# Mutating a nanobody against an aldehyde-activating protein

The target was an aldehyde-activating protein from Myxococcota: MADHAAPIMLDGACHCGALMIQLHTAREPSALPVRTCGCGFCRKHRPRYTSDPAGHVTITAREEASLSRYRFGLRLADFLICRSCGVFVAAFEPGEPGRAVLNLEVLARAAELTGIPTQFTEYDAEDVGTRTARRARAWTPATLRIS

The starting nanobody, numbered sequentially along its chain: QVQLQESGGGLVQAGGSLRLSCAASERSISSYIVGWFRQGPGKEREFAAAIDPDGDSTYYADSVKGRFTISRDNDKNTVYLQMNSLKPDDTAVYYCAAGLGMRFLRTGKERYVDYWGQGTQVTVSS

Computed backbone of the complex, before any changes:
């Protein structure tokens, strides 16, 4: 019997399936964090965010034309929205590695992410270095793939 | 990781019936579009049928419409394909397939399939 179980994989997609998410994590879904954000963009979408700094997420656009990348503020991250069905799936900060925080509602097993939400309200005073360091600690190592 | 296992294949005479099952393990398939593809001798794999997560919408290839019925039992984590009025042309390896997003259901294209079973042989004799 293997005593080093493989990480589980939580998959998800926007409503039409053009944008796909595969989160590899060693955590049970109930142990994943649930976070909200009060910034102007997030207030209009009301996503519940999840991430695992020890995991990895692949975000795949199955149709390049369906991938919208919206940036604001310090313009460090792409807010990924399906152009076809309108669903916001993740925020992705490019890098080596990239980093992402996921709209957990797109996960097939979203109902199992029962963590108590913690709310972020404001990061406007952060400079680039502080924001990048915070995301490196809190967001998921990520790959964005156009297939 | 979703693992799909087909069962119920076999040899049947033309005009007969078979019921295929696709049982999922490791993960619930209640949030997935599930469908069946088939590959006959010397042919490319083709779409046969698909069903949405709630069972409210089904899609069928024209070649099987009216003869095949796809259904699901989410409590048993299983999808079924009832195949009636079987013809020799229905001889194929039948594959269970699962994916997320309505494009799998609406288009039946393999590019929207995320998980495949290993297949089960159906042979329809004259």
């Amino acid at each position: 019997m293997a005593d080093h179980a493989a990480p589980i994989m939580l998959d998800g997609a926007c409503h039409c399936g053009a944008l796909m998410i595969q989160l590899h994590t060693a955590r049970e879904p109930s142990a994943l964090p649930v976070r909200t954000c009060g910034c102007g963009f997030c207030r209009k979408h009301r996503p519940r965010y999840t991430s695992d700094p020890a995991g990895h997420v692949t975000i795949t656009a199955r149709e390049e034309a369906s991938l919208s990348r919206y940036r604001f503020g310090l313009r460090l991250a792409d807010f990924l929205i399906c152009r076809s069905c309108g669903v916001f799936v993740a925020a992705f900060e490019p890098g080596e590695p990239g980093r992402a925080v996921l709209n957990l509602e797109v996960l097939a097993r979203a109902a199992e992410l029962t963590g108590i939400p913690t709310q972020f309200t404001e990061y406007d005073a952060e400079d680039v270095g502080t924001r990048t360091a915070r995301r490196a600690r809190a967001w998921t190592p990520a790959t964005l793939r156009i297939s | 990781q979703v693992q799909l296992q087909e069962s119920g294949g076999g040899l049947v005479q033309a005009g007969g019936s078979l019921r295929l099952s696709c049982a999922a393990s490791e993960r619930s398939i209640s949030s997935y579009i599930v469908g069946w593809f088939r590959q006959g001798p010397g042919k490319e794999r083709e779409f046969a049928a698909a069903i949405d997560p709630d069972g409210d919408s089904t899609y069928y290839a024209d070649s099987v419409k009216g003869r095949f019925t796809i259904s699901r039992d989410n409590d048993k984590n299983t999808v079924y394909l009832q195949m009636n009025s079987l013809k020799p042309d229905d001889t194929a390896v039948y594959y269970c397939a699962a994916g997320l997003g309505m494009r799998f259901l609406r288009t039946g294209k393999e590019r929207y399939v995320d998980y495949w079973g290993q297949g089960t042989q159906v042979t329809v004799s004259s």

All structures and binding outcomes here are computed predictions, untested by experiment.

## Round 1: R27L and Y32K

The R27L/Y32K variant's affinity was estimated to be far below that of the starting design, which was kept. In the binder's CDR1 loop, Arg27 had hydrogen-bonded to the target's Met9 backbone and lain against Arg109, despite their like charges. Tyr32 had hydrogen-bonded to Asp11 and rested on Ala108. The variant could not be placed reliably, and either mutation might be responsible.

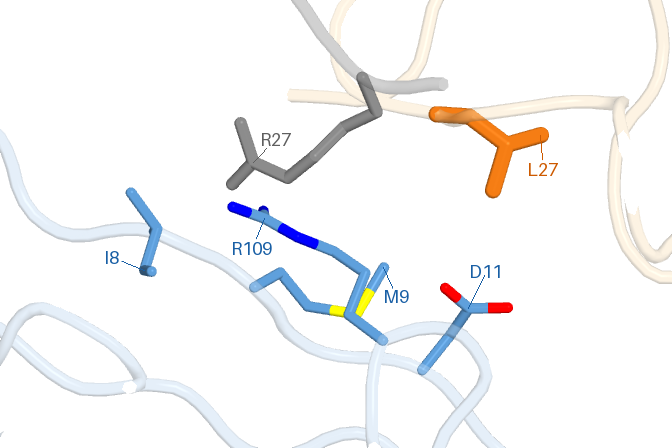
R27L near Met9 and Arg109, with the old side chain gray, the new one orange and target residues blue. The close-ups each come from a single predicted structure, whose polar contacts are dashed; only those that persist from model to model count as bonds in the text.

## Round 2: G101Y

G101Y was predicted to weaken the interface severely and was dropped. Gly101, in the binder's CDR3, had only grazed the target's Cys14–Gly17 loop. No dependable pose emerged, perhaps because an aromatic ring had no room there.

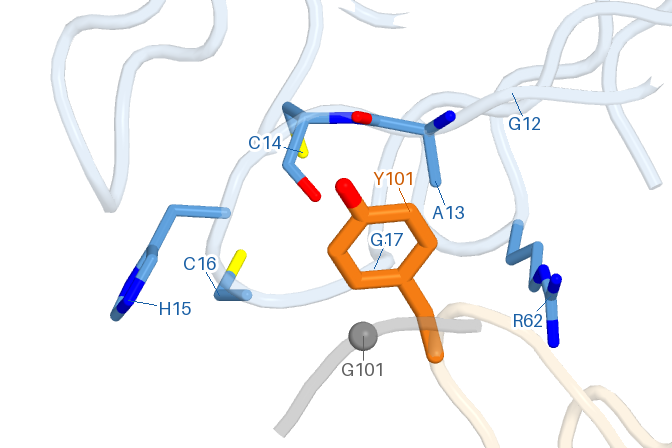
G101Y laid onto the earlier pose, beside target residues Gly12 to Gly17.

## Round 3: Y32F and D114Q

Modeling suggested that, with Y32F and D114Q, the binder roughly retained its affinity, so neither was adopted. Phe32 lay against the target's Asp11 but lacked the hydroxyl to bond with it. In CDR3, Gln114 gave up the aspartate's salt bridge to the target's Arg62, instead hydrogen-bonding to Asp11 and touching Met20. Gains and losses may have canceled.

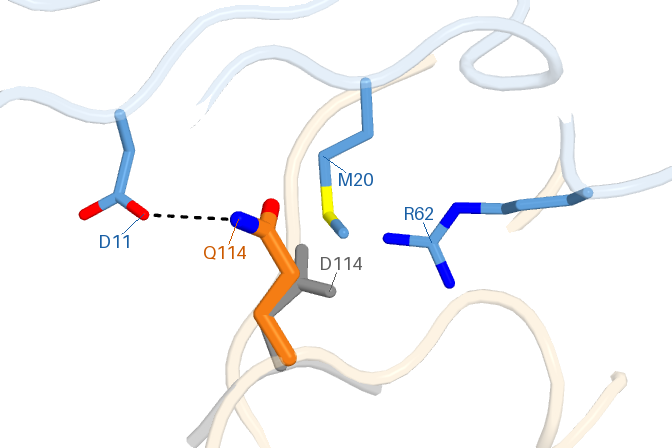
D114Q with target residues Asp11, Met20 and Arg62.

## Round 4: R27F and Y32E

With R27F and Y32E, predicted target engagement fell sharply, and the starting design stayed. The complex was too uncertain to show new contacts. Phe27 could not reproduce arginine's side-chain hydrogen bonding, while Glu32 may have been repelled by the target's Asp11.

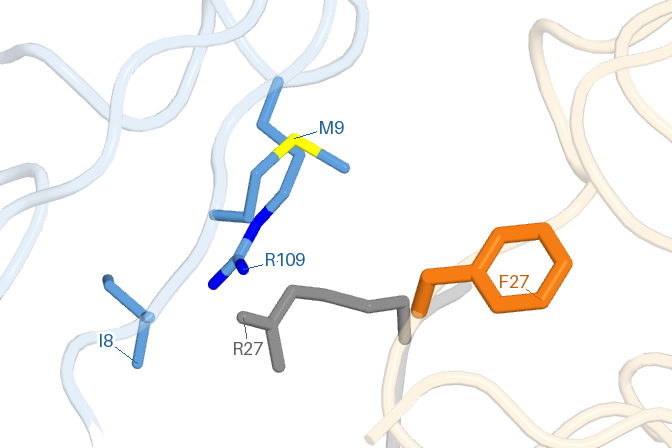
R27F laid onto the earlier pose, near the target's Met9 and Arg109.

## Round 5: Y112H and Y115F

The Y112H/Y115F variant's estimated affinity was much lower than the starting design's, and it was discarded. Both tyrosines sat in CDR3. Tyr112 had rested on the target's Arg62 and hydrogen-bonded to Glu63, while Tyr115 had bonded to Asp11. Both mutations removed a hydroxyl, but with no trustworthy pose their effects could not be separated.

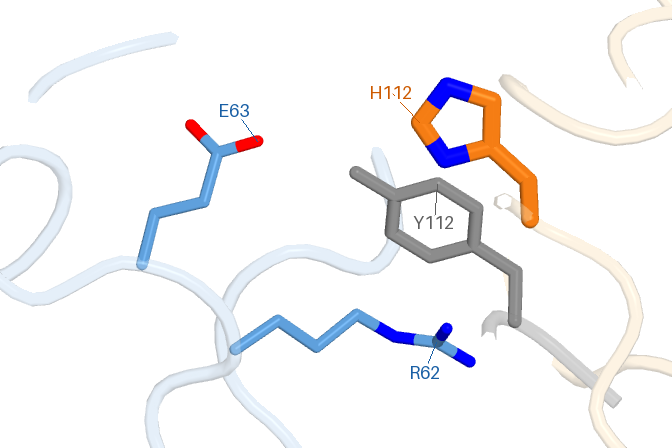
Y112H beside the target's Arg62 and Glu63.

## Round 6: S31E and L100I

S31E with L100I was predicted to weaken the interface greatly, and both were rejected. The binder's Ser31 had hydrogen-bonded to the target's Ala108 backbone, and Leu100 had nestled against Asp11, Gly12, Ala13 and Ala108. The variant found no convincing placement. A larger, charged glutamate or isoleucine's branching near the backbone could have spoiled the fit.

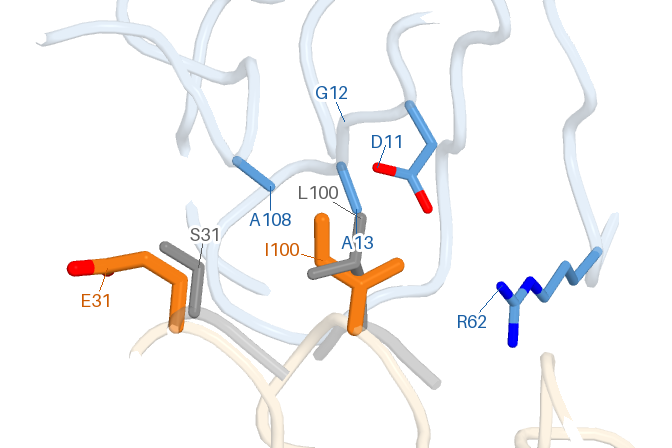
L100I and S31E near the target's Asp11, Gly12, Ala13 and Ala108.

## Round 7: G101R

Modeling suggested that, upon G101R, the binder lost much of its affinity, so glycine stayed. As with tyrosine, no reliable pose was found. Two chemically different large residues faring alike pointed to tight space beside the target's Cys14–Gly17 loop, or a backbone shape requiring glycine.

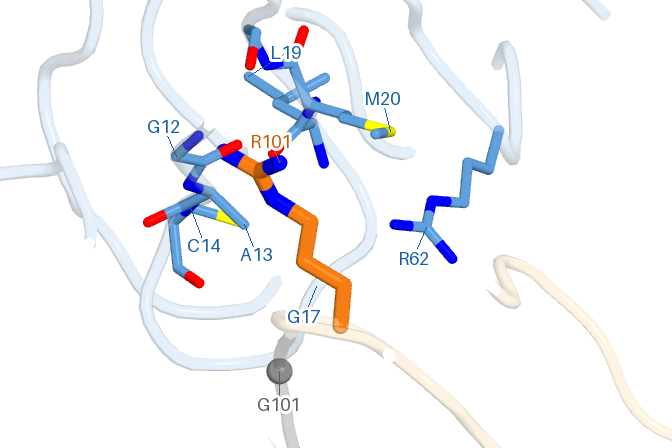
G101R laid onto the earlier pose, near the target's Gly12, Cys14 and Gly17.

## Round 8: S31G and M102F

S31G and M102F had little effect on predicted engagement and were not kept. Gly31 lost serine's hydrogen bond to the target's Ala108, and the binder's Arg111 lost its bond to the Arg62 backbone. Phe102 leaned on the target's His15 while preserving methionine's backbone hydrogen bonds to His15 and Cys16. Such bonds need no particular side chain, which may explain the tolerance.

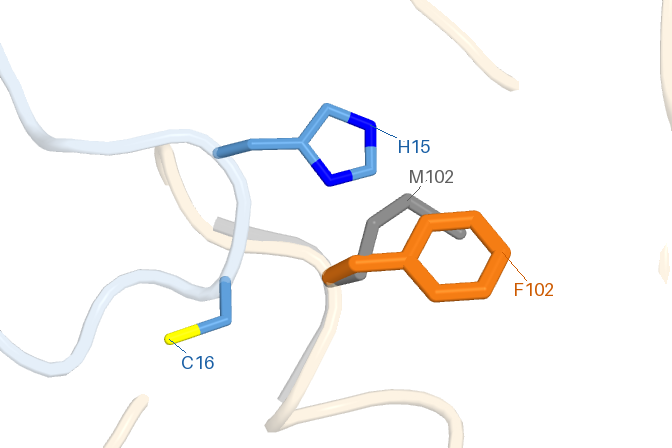
M102F beside the target's His15 and Cys16.

## Round 9: S57N

The S57N variant's estimated affinity was close to the starting design's, and serine was retained. Neither residue at this CDR2 position made lasting contact with the target.

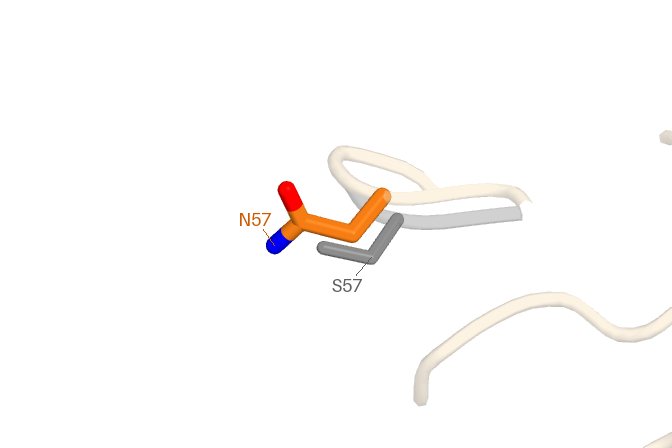
S57N, with no target residue close enough to draw.

## Round 10: D114N

D114N was predicted to strengthen the interface, giving the best design so far. The binder's salt bridge to the target's Arg62 became a neutral hydrogen bond, and Leu100 lost touch with Ala13. Those changes alone do not explain a gain. Possibly, removing a negative charge near the target's Asp11 outweighed them.

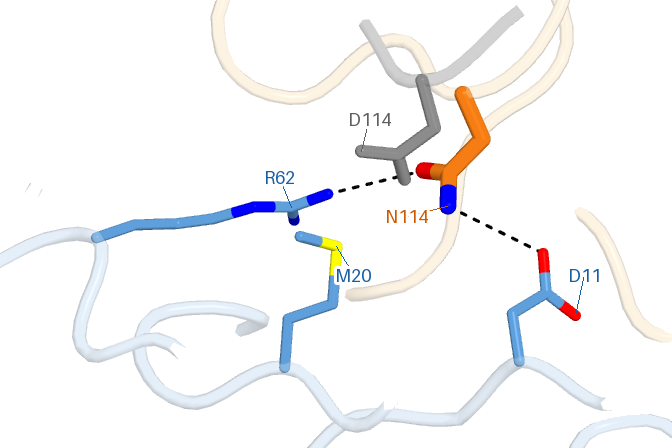
D114N with target residues Asp11, Met20 and Arg62.

## Round 11: E26D and S28I

Modeling suggested that, with E26D and S28I added, the binder gained affinity, and both were carried forward. Neither CDR1 position had made steady contact before. Now Asp26 formed a salt bridge with the target's Arg109, and Ile28 lay across Ala108 and Arg109. The binder's Arg27 no longer crowded that like-charged arginine, though Ser31 lost its bond to Ala108. Charge pairing and nonpolar contact may both have helped.

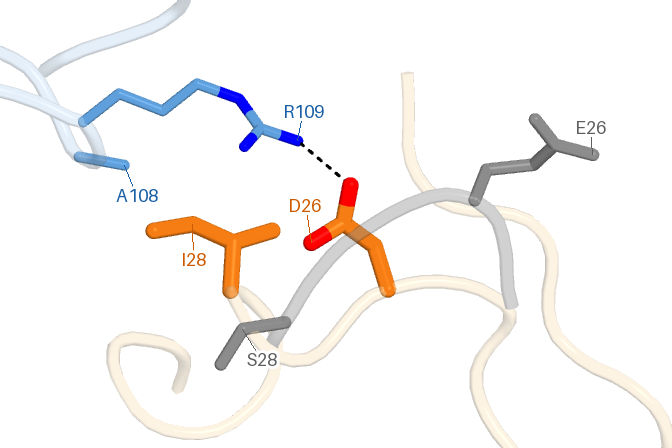
S28I and E26D beside the target's Ala108 and Arg109.

## Round 12: I28T

I28T reduced predicted engagement relative to the best design so far, so isoleucine stayed. The smaller, more polar Thr28 still touched the target's Arg109 but no longer Ala108, and the binder's Asp26 lost its salt bridge. Ser31 regained its bond to Ala108, apparently too little compensation. Isoleucine may both cover this patch and position its neighbors.

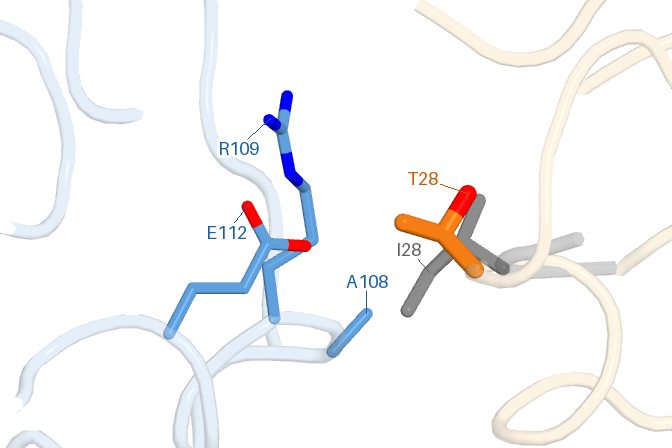
I28T near the target's Ala108, Arg109 and Glu112.

## Round 13: L100T and N114D

The L100T/N114D variant's affinity was estimated to be far below that of the best design so far, and it was set aside with no credible pose. Asp114 undid an earlier gain but had been compatible with the starting complex. Suspicion therefore fell more on Thr100, which shortened the side chain covering the target's Asp11, Gly12 and Ala108.

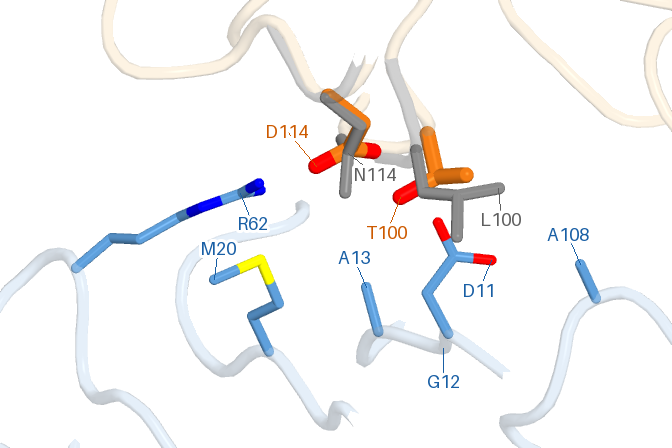
L100T and N114D laid onto the earlier pose, near the target's Asp11, Gly12, Arg62 and Ala108.

## Round 14: R103S

R103S was predicted to leave the interface about as strong and was not adopted. In CDR3, Arg103 had formed a salt bridge with the target's Glu63 and a hydrogen bond with Ser84. Serine lost both but kept the backbone bond to Cys16 and added another through its hydroxyl. New contacts from the binder's Leu100 to Arg62 and Arg111 to Glu63 may also have compensated.

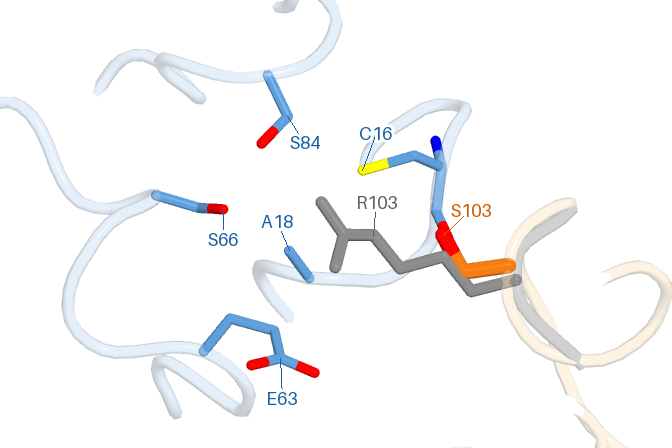
R103S with target residues Cys16, Glu63 and Ser84.

## Round 15: N114Q and Y115I

Modeling suggested that, with N114Q and Y115I, the binder gained affinity, and both were kept. The longer Gln114 traded the bond to the target's Arg62 for one to the Gly12 backbone, and settled against Met20 alongside the binder's Tyr112. Ile115 only brushed Asp11, losing tyrosine's hydrogen bond, and Arg103 lost its salt bridge to Glu63. Better cover of Met20 may have helped, though neither mutation was isolated. Tyr115 being replaceable also made Y112H the likelier culprit in round 5.

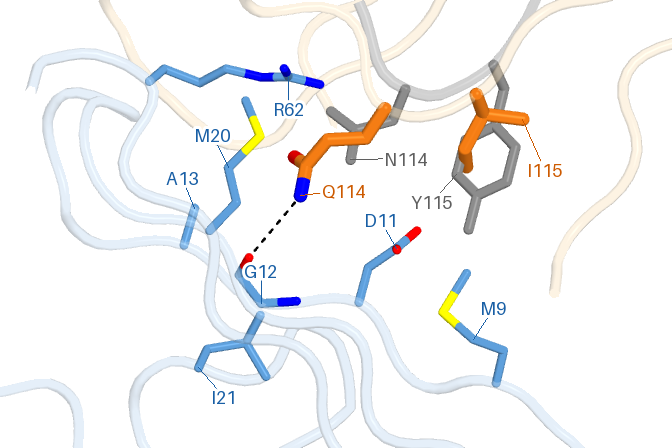
N114Q and Y115I near the target's Asp11, Gly12, Met20 and Arg62.

## What this target wants

The best design overall carried E26D, S28I, D114Q and Y115I, and was predicted to bind far better than the start: QVQLQESGGGLVQAGGSLRLSCAASDRIISSYIVGWFRQGPGKEREFAAAIDPDGDSTYYADSVKGRFTISRDNDKNTVYLQMNSLKPDDTAVYYCAAGLGMRFLRTGKERYVQIWGQGTQVTVSS

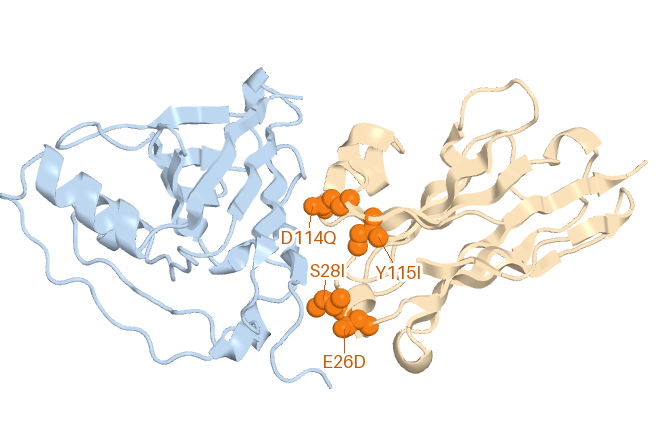
The final complex, with the target pale blue, the binder pale orange and the changed side chains as orange spheres.

In CDR1, the predictions favor Asp26 facing the target's Arg109, nonpolar Ile28 over Ala108 and Arg109, and an aromatic residue at 32 beside Asp11.

In CDR3, they favor Leu100 against the target's Asp11, Gly12 and Ala108, followed by glycine at 101. Positions 102 and 103 grip the His15–Cys16 backbone and allow some side-chain variety. The binder's Arg111 and Tyr112 engage Arg62 and Glu63, while a neutral amide suits 114, with glutamine reaching Gly12 and Met20.

The clearest things to avoid are bulk at 101, threonine at 28 and aspartate at 114. Replacing Arg27, Leu100 or Tyr112, or putting a charge at 32, also looks risky, although that evidence came only from paired mutations.